Nanobody replacements against an Oscillospiraceae helix-turn-helix transcriptional regulator

Target, a helix-turn-helix transcriptional regulator from Oscillospiraceae: MNSNTPQNIGEKIKQRRLELHMSLEDVARQIGVAKSTVYRYETEATRSVGLDKVDALAKALQVSPGYLMGWEEKESDTYYQLKTTLQELDLSEDDVAFLTSMAQKIARRKREDER

Starting nanobody, numbered sequentially along the chain: QVKLEESGGGLVQAGGSLRLSCAASGRTFSLYSMGWFRQTPGKERELVAAISRRSGRTHYADSVKGRFTISRDNAKSTVYLQMNSLKPEDTAVYYCAALSGFSYRIYWGPGTQVTVSS

Computed backbone of the complex, before any changes:
């Protein structure tokens, strides 16, 4: 087990909050809870955070809810910002899948050109 | 707009095995990270196993490591949970979940009951 890798939702919340230079109050204000509730989320483990609060935390901390819940790795900040920007364009998931396939073709072509 | 439907639940004796299946319809399956959650009365849903859309990497709750295996078949748009060495504490409603890597929405199946008798 990697000593610097957060293992539960509370550790992930705290590490990400500190990376973003946010206070407990900053997070609490954004998700509509008391400061002490955010402290409890960070210290009392995963089962104290309801699914509705996971979504709010993910947005406040600029991470995927899947990262907080433990089913995927953290995305880079640049990738997260790209996805949220695309969501503002009101694109369907099919549209985003199409854009993803085009990005993959570009990346493959770029690697071939570098040879 | 993905629809999920679980199957394979039921009653099994301790030490036994079950294989849960979750069929997805409606959208391109390979774009979703898939997971299995479970819930007992009075508790929040907990993650049991997950398989990432990007890397195919798997993650398991400590309580099921070595006993449960998640897998996916993109051609059949199906995710599976093989549950071996079942214990009474594994008794729960099991939910299939899909996380869109683009919208971050989580889609849930209706759930399937697994009951492990001693």
């Amino acid at each position: 087990m990697n000593s610097n890798t957060p293992q539960n939702i509370g550790e992930k919340i705290k590490q990400r909050r500190l990376e973003l230079h946010m206070s407990l109050e900053d997070v609490a204000r954004q998700i509509g809870v008391a400061k002490s509730t955010v402290y409890r989320y960070e210290t009392e483990a995963t089962r104290s955070v309801g699914l509705d609060k996971v979504d709010a935390l993910a947005k406040a901390l600029q991470v995927s809810p899947g990262y907080l819940m433990g089913w995927e790795e953290k995305e880079s900040d640049t990738y997260y910002q790209l996805k949220t920007t695309l969501q503002e364009l009101d694109l369907s998931e099919d549209d985003v899948a199409f854009l993803t396939s085009m990005a993959q073709k570009i990346a493959r072509r770029k690697r071939e050109d570098e040879r | 707009q993905v629809k999920l439907e679980e199957s394979g639940g039921g009653l099994v004796q301790a030490g036994g095995s079950l294989r849960l299946s979750c069929a997805a319809s409606g959208r391109t399956f390979s774009l979703y990270s898939m997971g299995w959650f479970r819930q007992t009365p009075g508790k929040e849903r907990e993650l049991v196993a997950a398989i990432s859309r990007r890397s195919g990497r798997t993650h398991y709750a400590d309580s099921v490591k070595g006993r449960f295996t998640i897998s996916r078949d993109n051609a059949k748009s199906t995710v599976y949970l093989q549950m071996n060495s079942l214990k009474p504490e594994d008794t729960a409603v099991y939910y299939c979940a899909a996380l869109s890597g683009f919208s971050y929405r989580i889609y849930w199946g209706p759930g399937t009951q697994v009951t492990v008798s001693s």

All structures and effects here were computed by comparing predicted interfaces, and none was measured.

1. The nanobody replacements A97F, F102H and S103N were together predicted to be strongly deleterious. Originally, A97 lay against target W71, F102 touched target V96 and made a backbone hydrogen bond to target Q87, and S103 hydrogen-bonded to target E93. The mutant could not be placed reliably on the target. A bulky ring at 97 may have crowded W71, but no single replacement could be blamed.

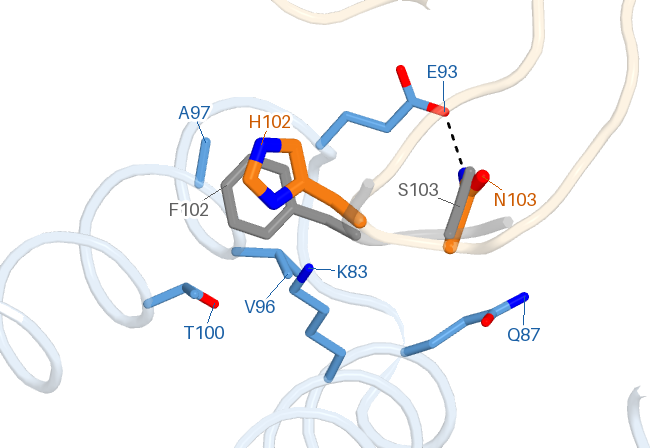
F102H and S103N near target K83, Q87, E93 and V96, with old side chains in gray, new ones in orange and target residues in blue. The close-ups each come from a single predicted structure, whose polar contacts are dashed; a bond that most other predictions lack is treated as absent in the text.

2. L31T, T58K and S100P, again made on the starting design, were predicted to be neutral. L31 had only grazed target E93 and A97, and S100 had hydrogen-bonded to E93. None of the new residues held a consistent contact, and F102 lost its bond to target Q87. However, the backbones of nanobody R27 and T28 now bonded to E93, which may have compensated. The replacements were not kept.

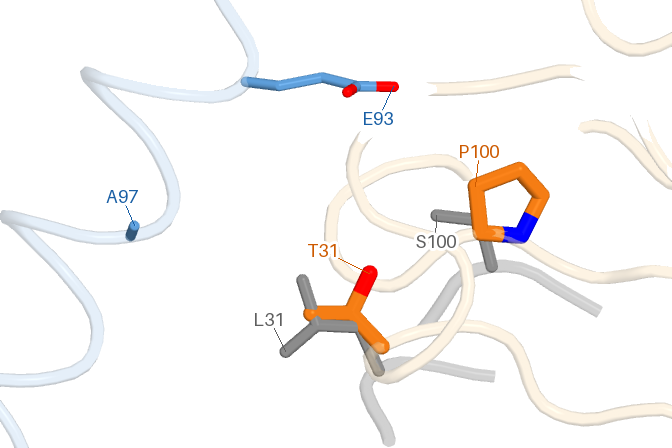
L31T and S100P with target E93 and A97.

3. Predicted affinity decreased with A50T and I106V. A50 in CDR2 and I106 in CDR3 had both rested against target W71, with I106 also reaching target M69. No dependable complex was obtained. Threonine adds a polar branch and valine shortens the side chain, so either could have spoiled the fit around the tryptophan.

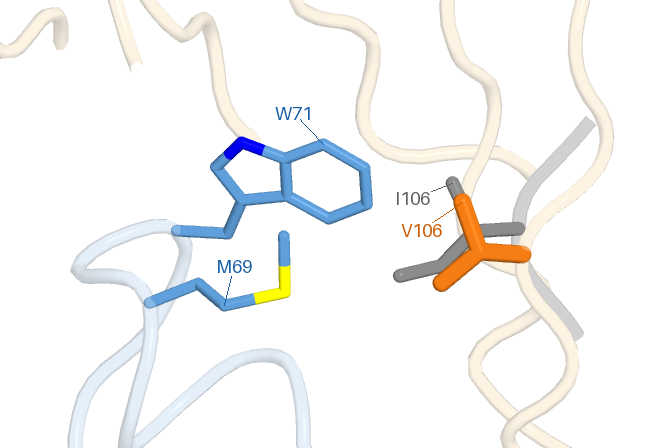
I106V beside target M69 and W71.

4. Y32T, S33K and S103K were predicted to be deleterious. Y32 and S103 had hydrogen-bonded to target E93, and S33 to target E72. Lysines might seem natural partners for glutamates, but they are much longer than serines and may not have fitted. With the mutant's binding mode uncertain, this remained a guess.

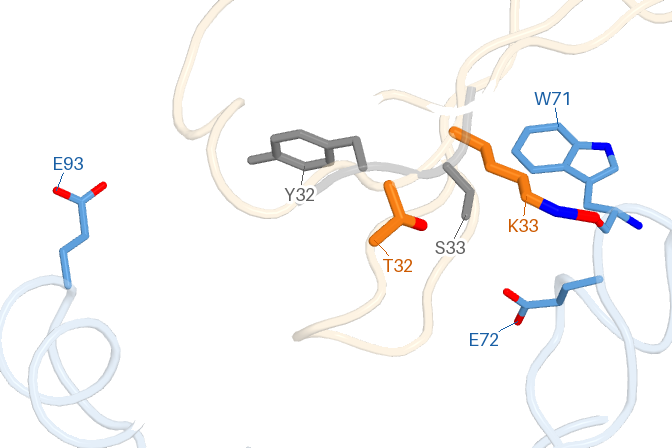
S33K and Y32T with target W71, E72 and E93.

5. Combining L31T, L99I and S100N caused a large decrease in predicted affinity. L99 had sat against target W71 and E72, while L31 and S100 lay by target E93. The mutant had no trustworthy placement. L31T and a different replacement at 100 had been tolerated in mutant 2, which cast some suspicion on isoleucine's branching near the backbone at 99, although asparagine at 100 could also have been responsible.

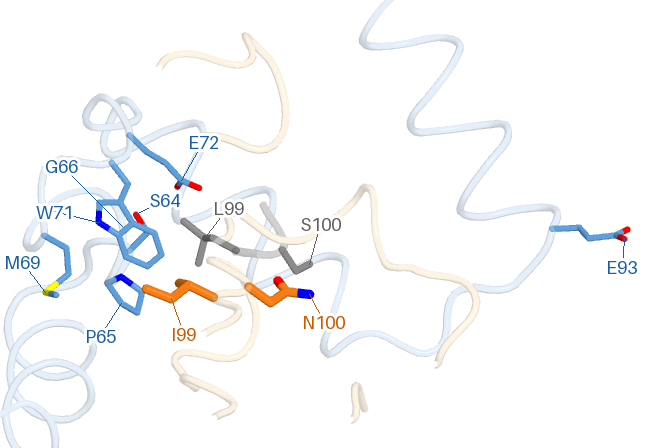
L99I and S100N with target P65, M69, W71, E72 and E93.

6. For R54F, L99T and F102Y, predicted affinity decreased. R54 had been at the fringe of target E75, L99 against target W71 and E72, and F102 by target Q87 and V96. The prediction did not settle on a complex. Threonine would offer W71 less nonpolar surface than leucine, but its effect could not be separated from the other two.

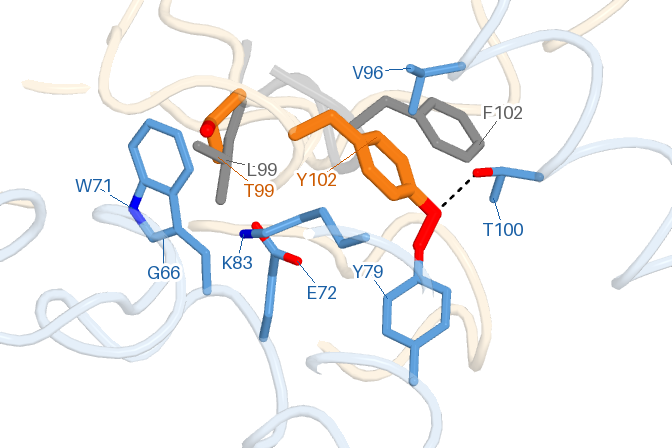
F102Y and L99T with target W71, E72, K83 and V96.

7. A98W, G101E and Y104Q came out neutral in the prediction and were not retained. Position 98 only brushed target W71 with either side chain. E101 preserved the backbone bond to target K83 but put a negative charge near target E75. Q104 still touched target Y80 and K83, while losing the tyrosine's contacts with target S64 and P65 and its bond to E75. New contacts, including a salt bridge from nanobody R105 to target D55, may have offset these costs.

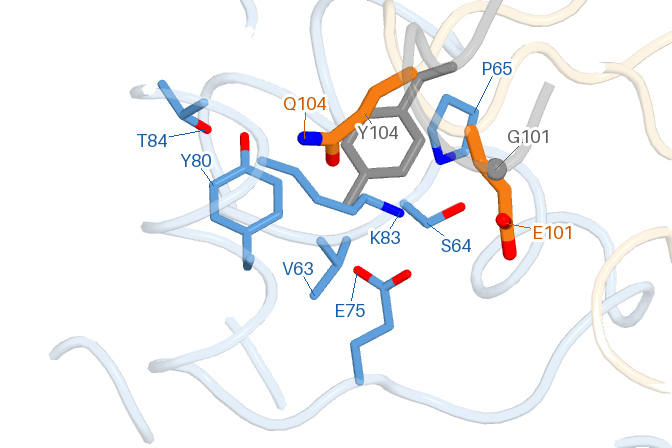
Y104Q and G101E with target S64, P65, E75, Y80 and K83.

8. S33T with F102Y was predicted to be beneficial, and this mutant became the best design so far. Position 33 traded a hydrogen bond to target E72 for contact with target W71, which suits threonine's extra methyl group. Y102 kept phenylalanine's contact with target V96 and backbone bond to target Q87, and now nestled among target K83, L86, Q87, L91 and E93 as well. Its hydroxyl bonded to the backbone of Q87 and L91. Tyrosine plausibly fitted because this site offers both nonpolar surface and polar backbone groups, though neither replacement was tested alone. Its presence in mutant 6 suggested that the trouble there lay with its companions.

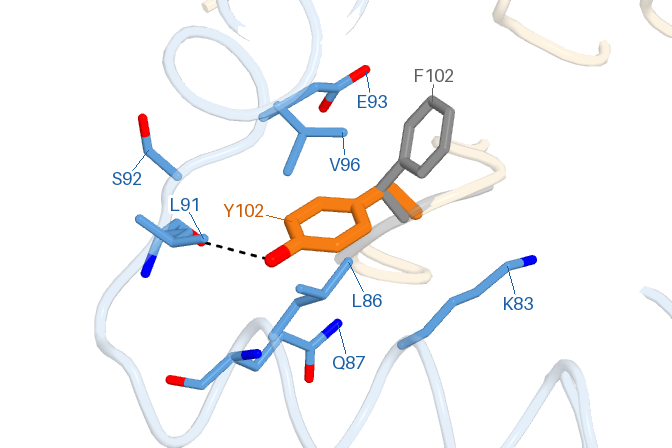
F102Y among target K83, L86, Q87, L91, E93 and V96.

9. Added to that design, Y32N and H59R lowered predicted affinity. The shorter N32 lost tyrosine's hydrogen bond to target E93 and found no stable partner. H59 had touched target G70 and W71, whereas R59 stayed against W71 and bonded to the G70 backbone. Nanobody Y102 also loosened its hold on target L86 and Q87, so the new bond apparently did not make up for the losses.

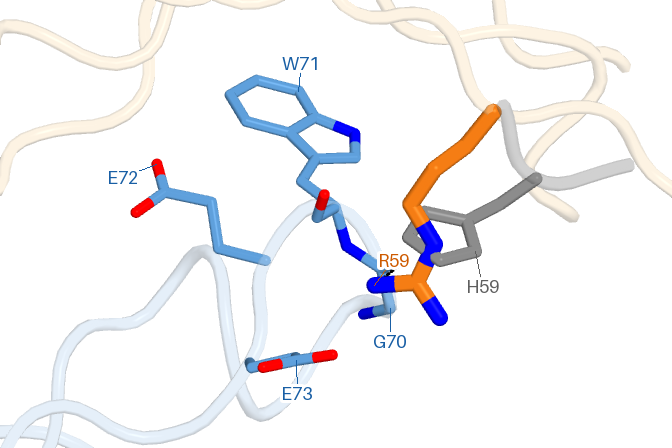
H59R with target G70, W71, E72 and E73.

10. Y102W and Y104H were predicted to be deleterious. Y102 had bonded to the target backbone at Q87 and L91, while Y104 had covered target S64, P65 and Y80 and bonded to target E75. The mutant's position on the target was unresolved. Since glutamine had been tolerated at 104, the likelier problem was tryptophan at 102, which is larger than tyrosine and lacks its hydroxyl.

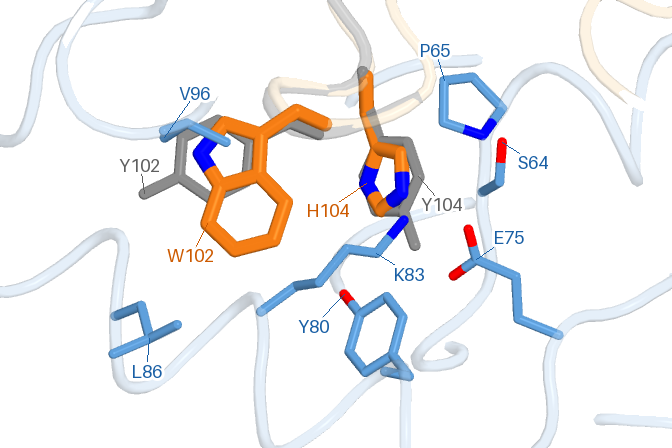
Y102W and Y104H with target P65, E75, Y80, L86 and V96.

11. Predicted affinity fell sharply with Y32K, R53K and Y104I. Y32 had bonded to target E93, R53 had formed salt bridges with target E72 and E75 despite lying near target K83, and Y104 had covered target P65 and Y80. No credible complex emerged. Lysine keeps arginine's charge but cannot share hydrogen bonds as widely between carboxylates, which was one possible cause among several.

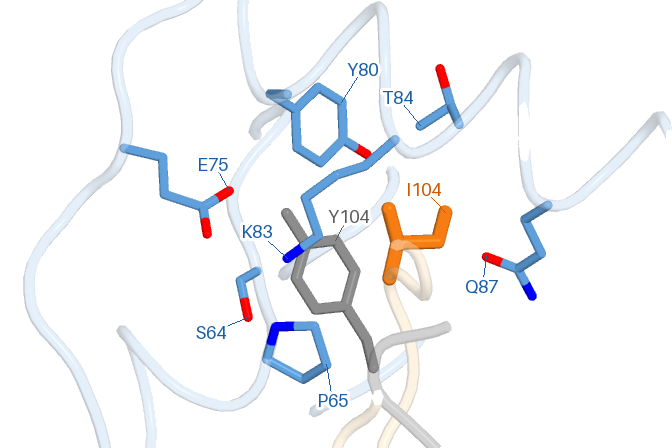
Y104I with target S64, P65, E75, Y80 and K83.

12. R27D, Y32W and A50G increased predicted affinity, giving a new best design so far. The contacts did not readily explain this. Position 27 lost its salt bridge to target D94 and only skimmed target A97, W32 gave up the hydrogen bond to target E93, and G50 had little of alanine's contact with target W71. Elsewhere, nanobody T33, F37 and L99 gained contacts with target E72, L51 and P65, respectively. Removing the methyl at 50 may have let the surfaces settle differently.

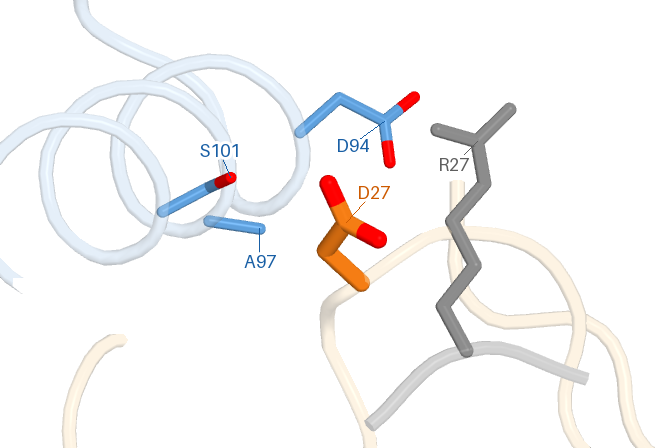
R27D with target D94, A97 and S101.

13. D27R, W32Y and L99F were predicted to be beneficial and were carried forward. The first two restored the starting residues: R27 regained its salt bridge to target D94 and touched target F98, and Y32 again bonded to target E93. Where leucine had touched target P65 and W71, F99 also reached target G66 and M69, as might be expected of a broad ring on a nonpolar patch. The gain could not be divided between F99 and the reversions, but D27 and W32 were evidently dispensable.

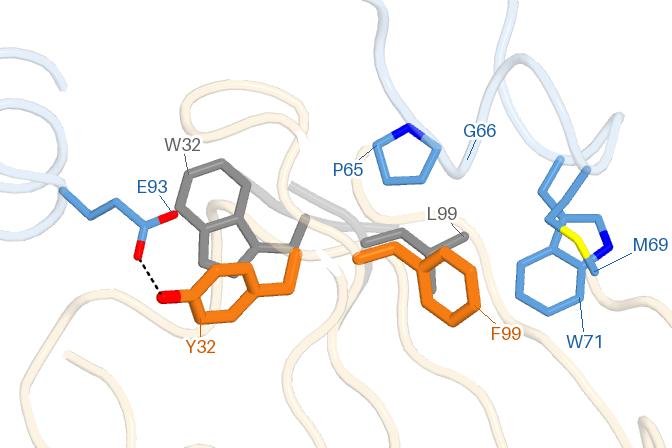
L99F and W32Y with target P65, G66, M69, W71 and E93.

14. L31I, G101Q and I106M were predicted to be highly deleterious, and the nanobody shifted on the target. L31 had lain against target E93 and A97, but I31 only grazed target D94. Q101 kept the backbone bond to target K83, adding a bond to target S64 and contact with target E72. M106 moved to target W71, giving up isoleucine's contacts with target D55 and P65 and its backbone bond to D55. Nanobody F99 also left target M69. The new contacts seemed to come at the expense of the overall fit.

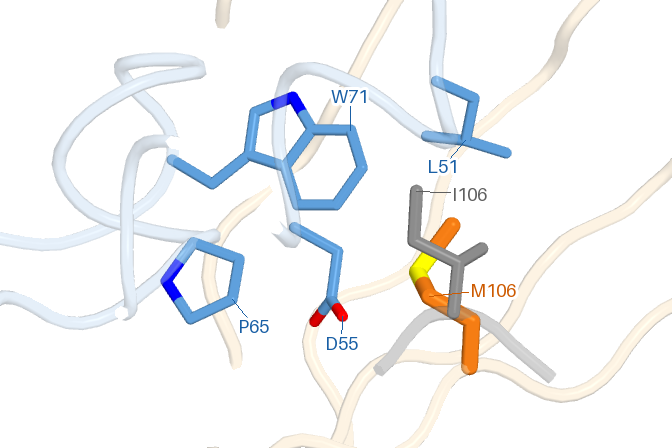
I106M with target L51, D55, P65 and W71.

15. A large drop in predicted affinity followed F99Y, G101F and Y107N. Y99 stayed on target P65, G66 and W71 but exchanged target M69 for the more polar S64 and E72. F101 kept the backbone bond to target K83 and leaned against that residue. N107 lost the tyrosine's hydrogen bond and contact with target E93, and nanobody L31 and Y32 also drew back from it. Weakening the cluster around E93 was a plausible cause, though not an isolated one.

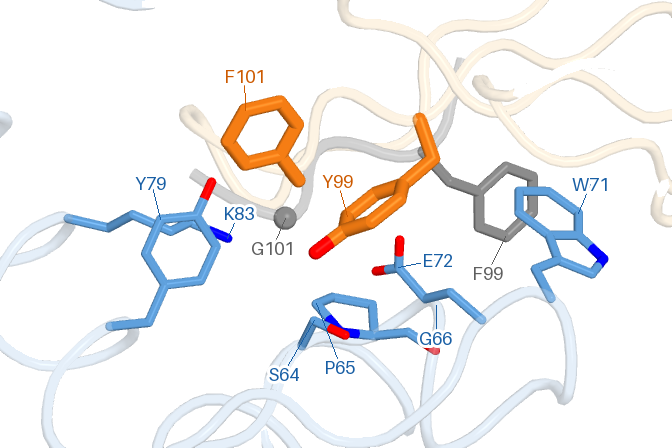
F99Y and G101F with target S64, P65, W71, E72 and K83.

16. S52Y, F99K and Y102S were predicted to be strongly deleterious. S52 had been just within reach of target W71, F99 had covered the patch from target P65 to W71, and Y102 had filled the site around target L86, L91 and V96. The mutant could not be positioned with any certainty. A charge on the nonpolar patch and a serine too short to fill tyrosine's site were both likely costs.

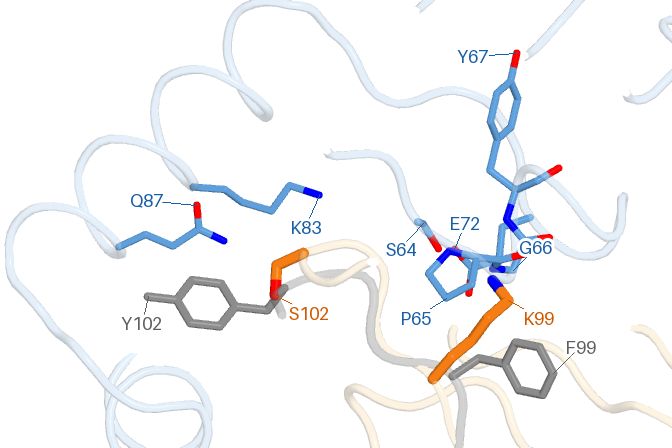
Y102S and F99K, overlaid on the earlier design's pose, with target P65, G66, E72, K83 and Q87.

The best design overall was mutant 13, which differed from the start by S33T, A50G, L99F and F102Y. Its predicted affinity was much higher, with moderate confidence in the modelled interface.

Final sequence: QVKLEESGGGLVQAGGSLRLSCAASGRTFSLYTMGWFRQTPGKERELVAGISRRSGRTHYADSVKGRFTISRDNAKSTVYLQMNSLKPEDTAVYYCAAFSGYSYRIYWGPGTQVTVSS

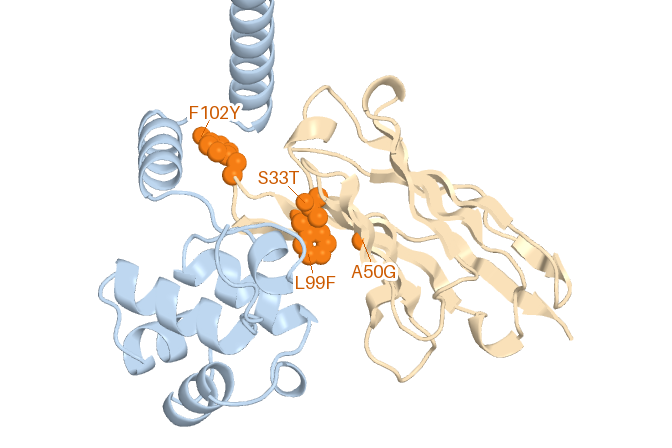
The whole final complex, with the target in pale blue, the nanobody in pale orange and side chains that differ from the start as orange spheres.

For this target, the predictions favored two aromatic anchors in CDR3: tyrosine at 102, against target L86, L91 and V96 and bonded to the nearby backbone, and phenylalanine at 99, over target P65, G66, M69 and W71. Around W71 they favored small residues at nanobody positions 33 and 50, with isoleucine at 106 against target D55 and P65. Target E93 was met by hydroxyl groups from nanobody Y32, S100, S103 and Y107, and target D94, E75 and E73 by nanobody R27, R53 and R57, respectively. Some of these polar contacts could be lost without a net predicted penalty, including those at 27, 32 and 100.

The choices to avoid, all inferred from combined replacements, were polar or beta-branched residues at 99, histidine, tryptophan or serine at 102, lysines in place of the hydroxyl-bearing residues at 32, 33 and 103, and changes at 106 or 107 that gave up the existing contacts.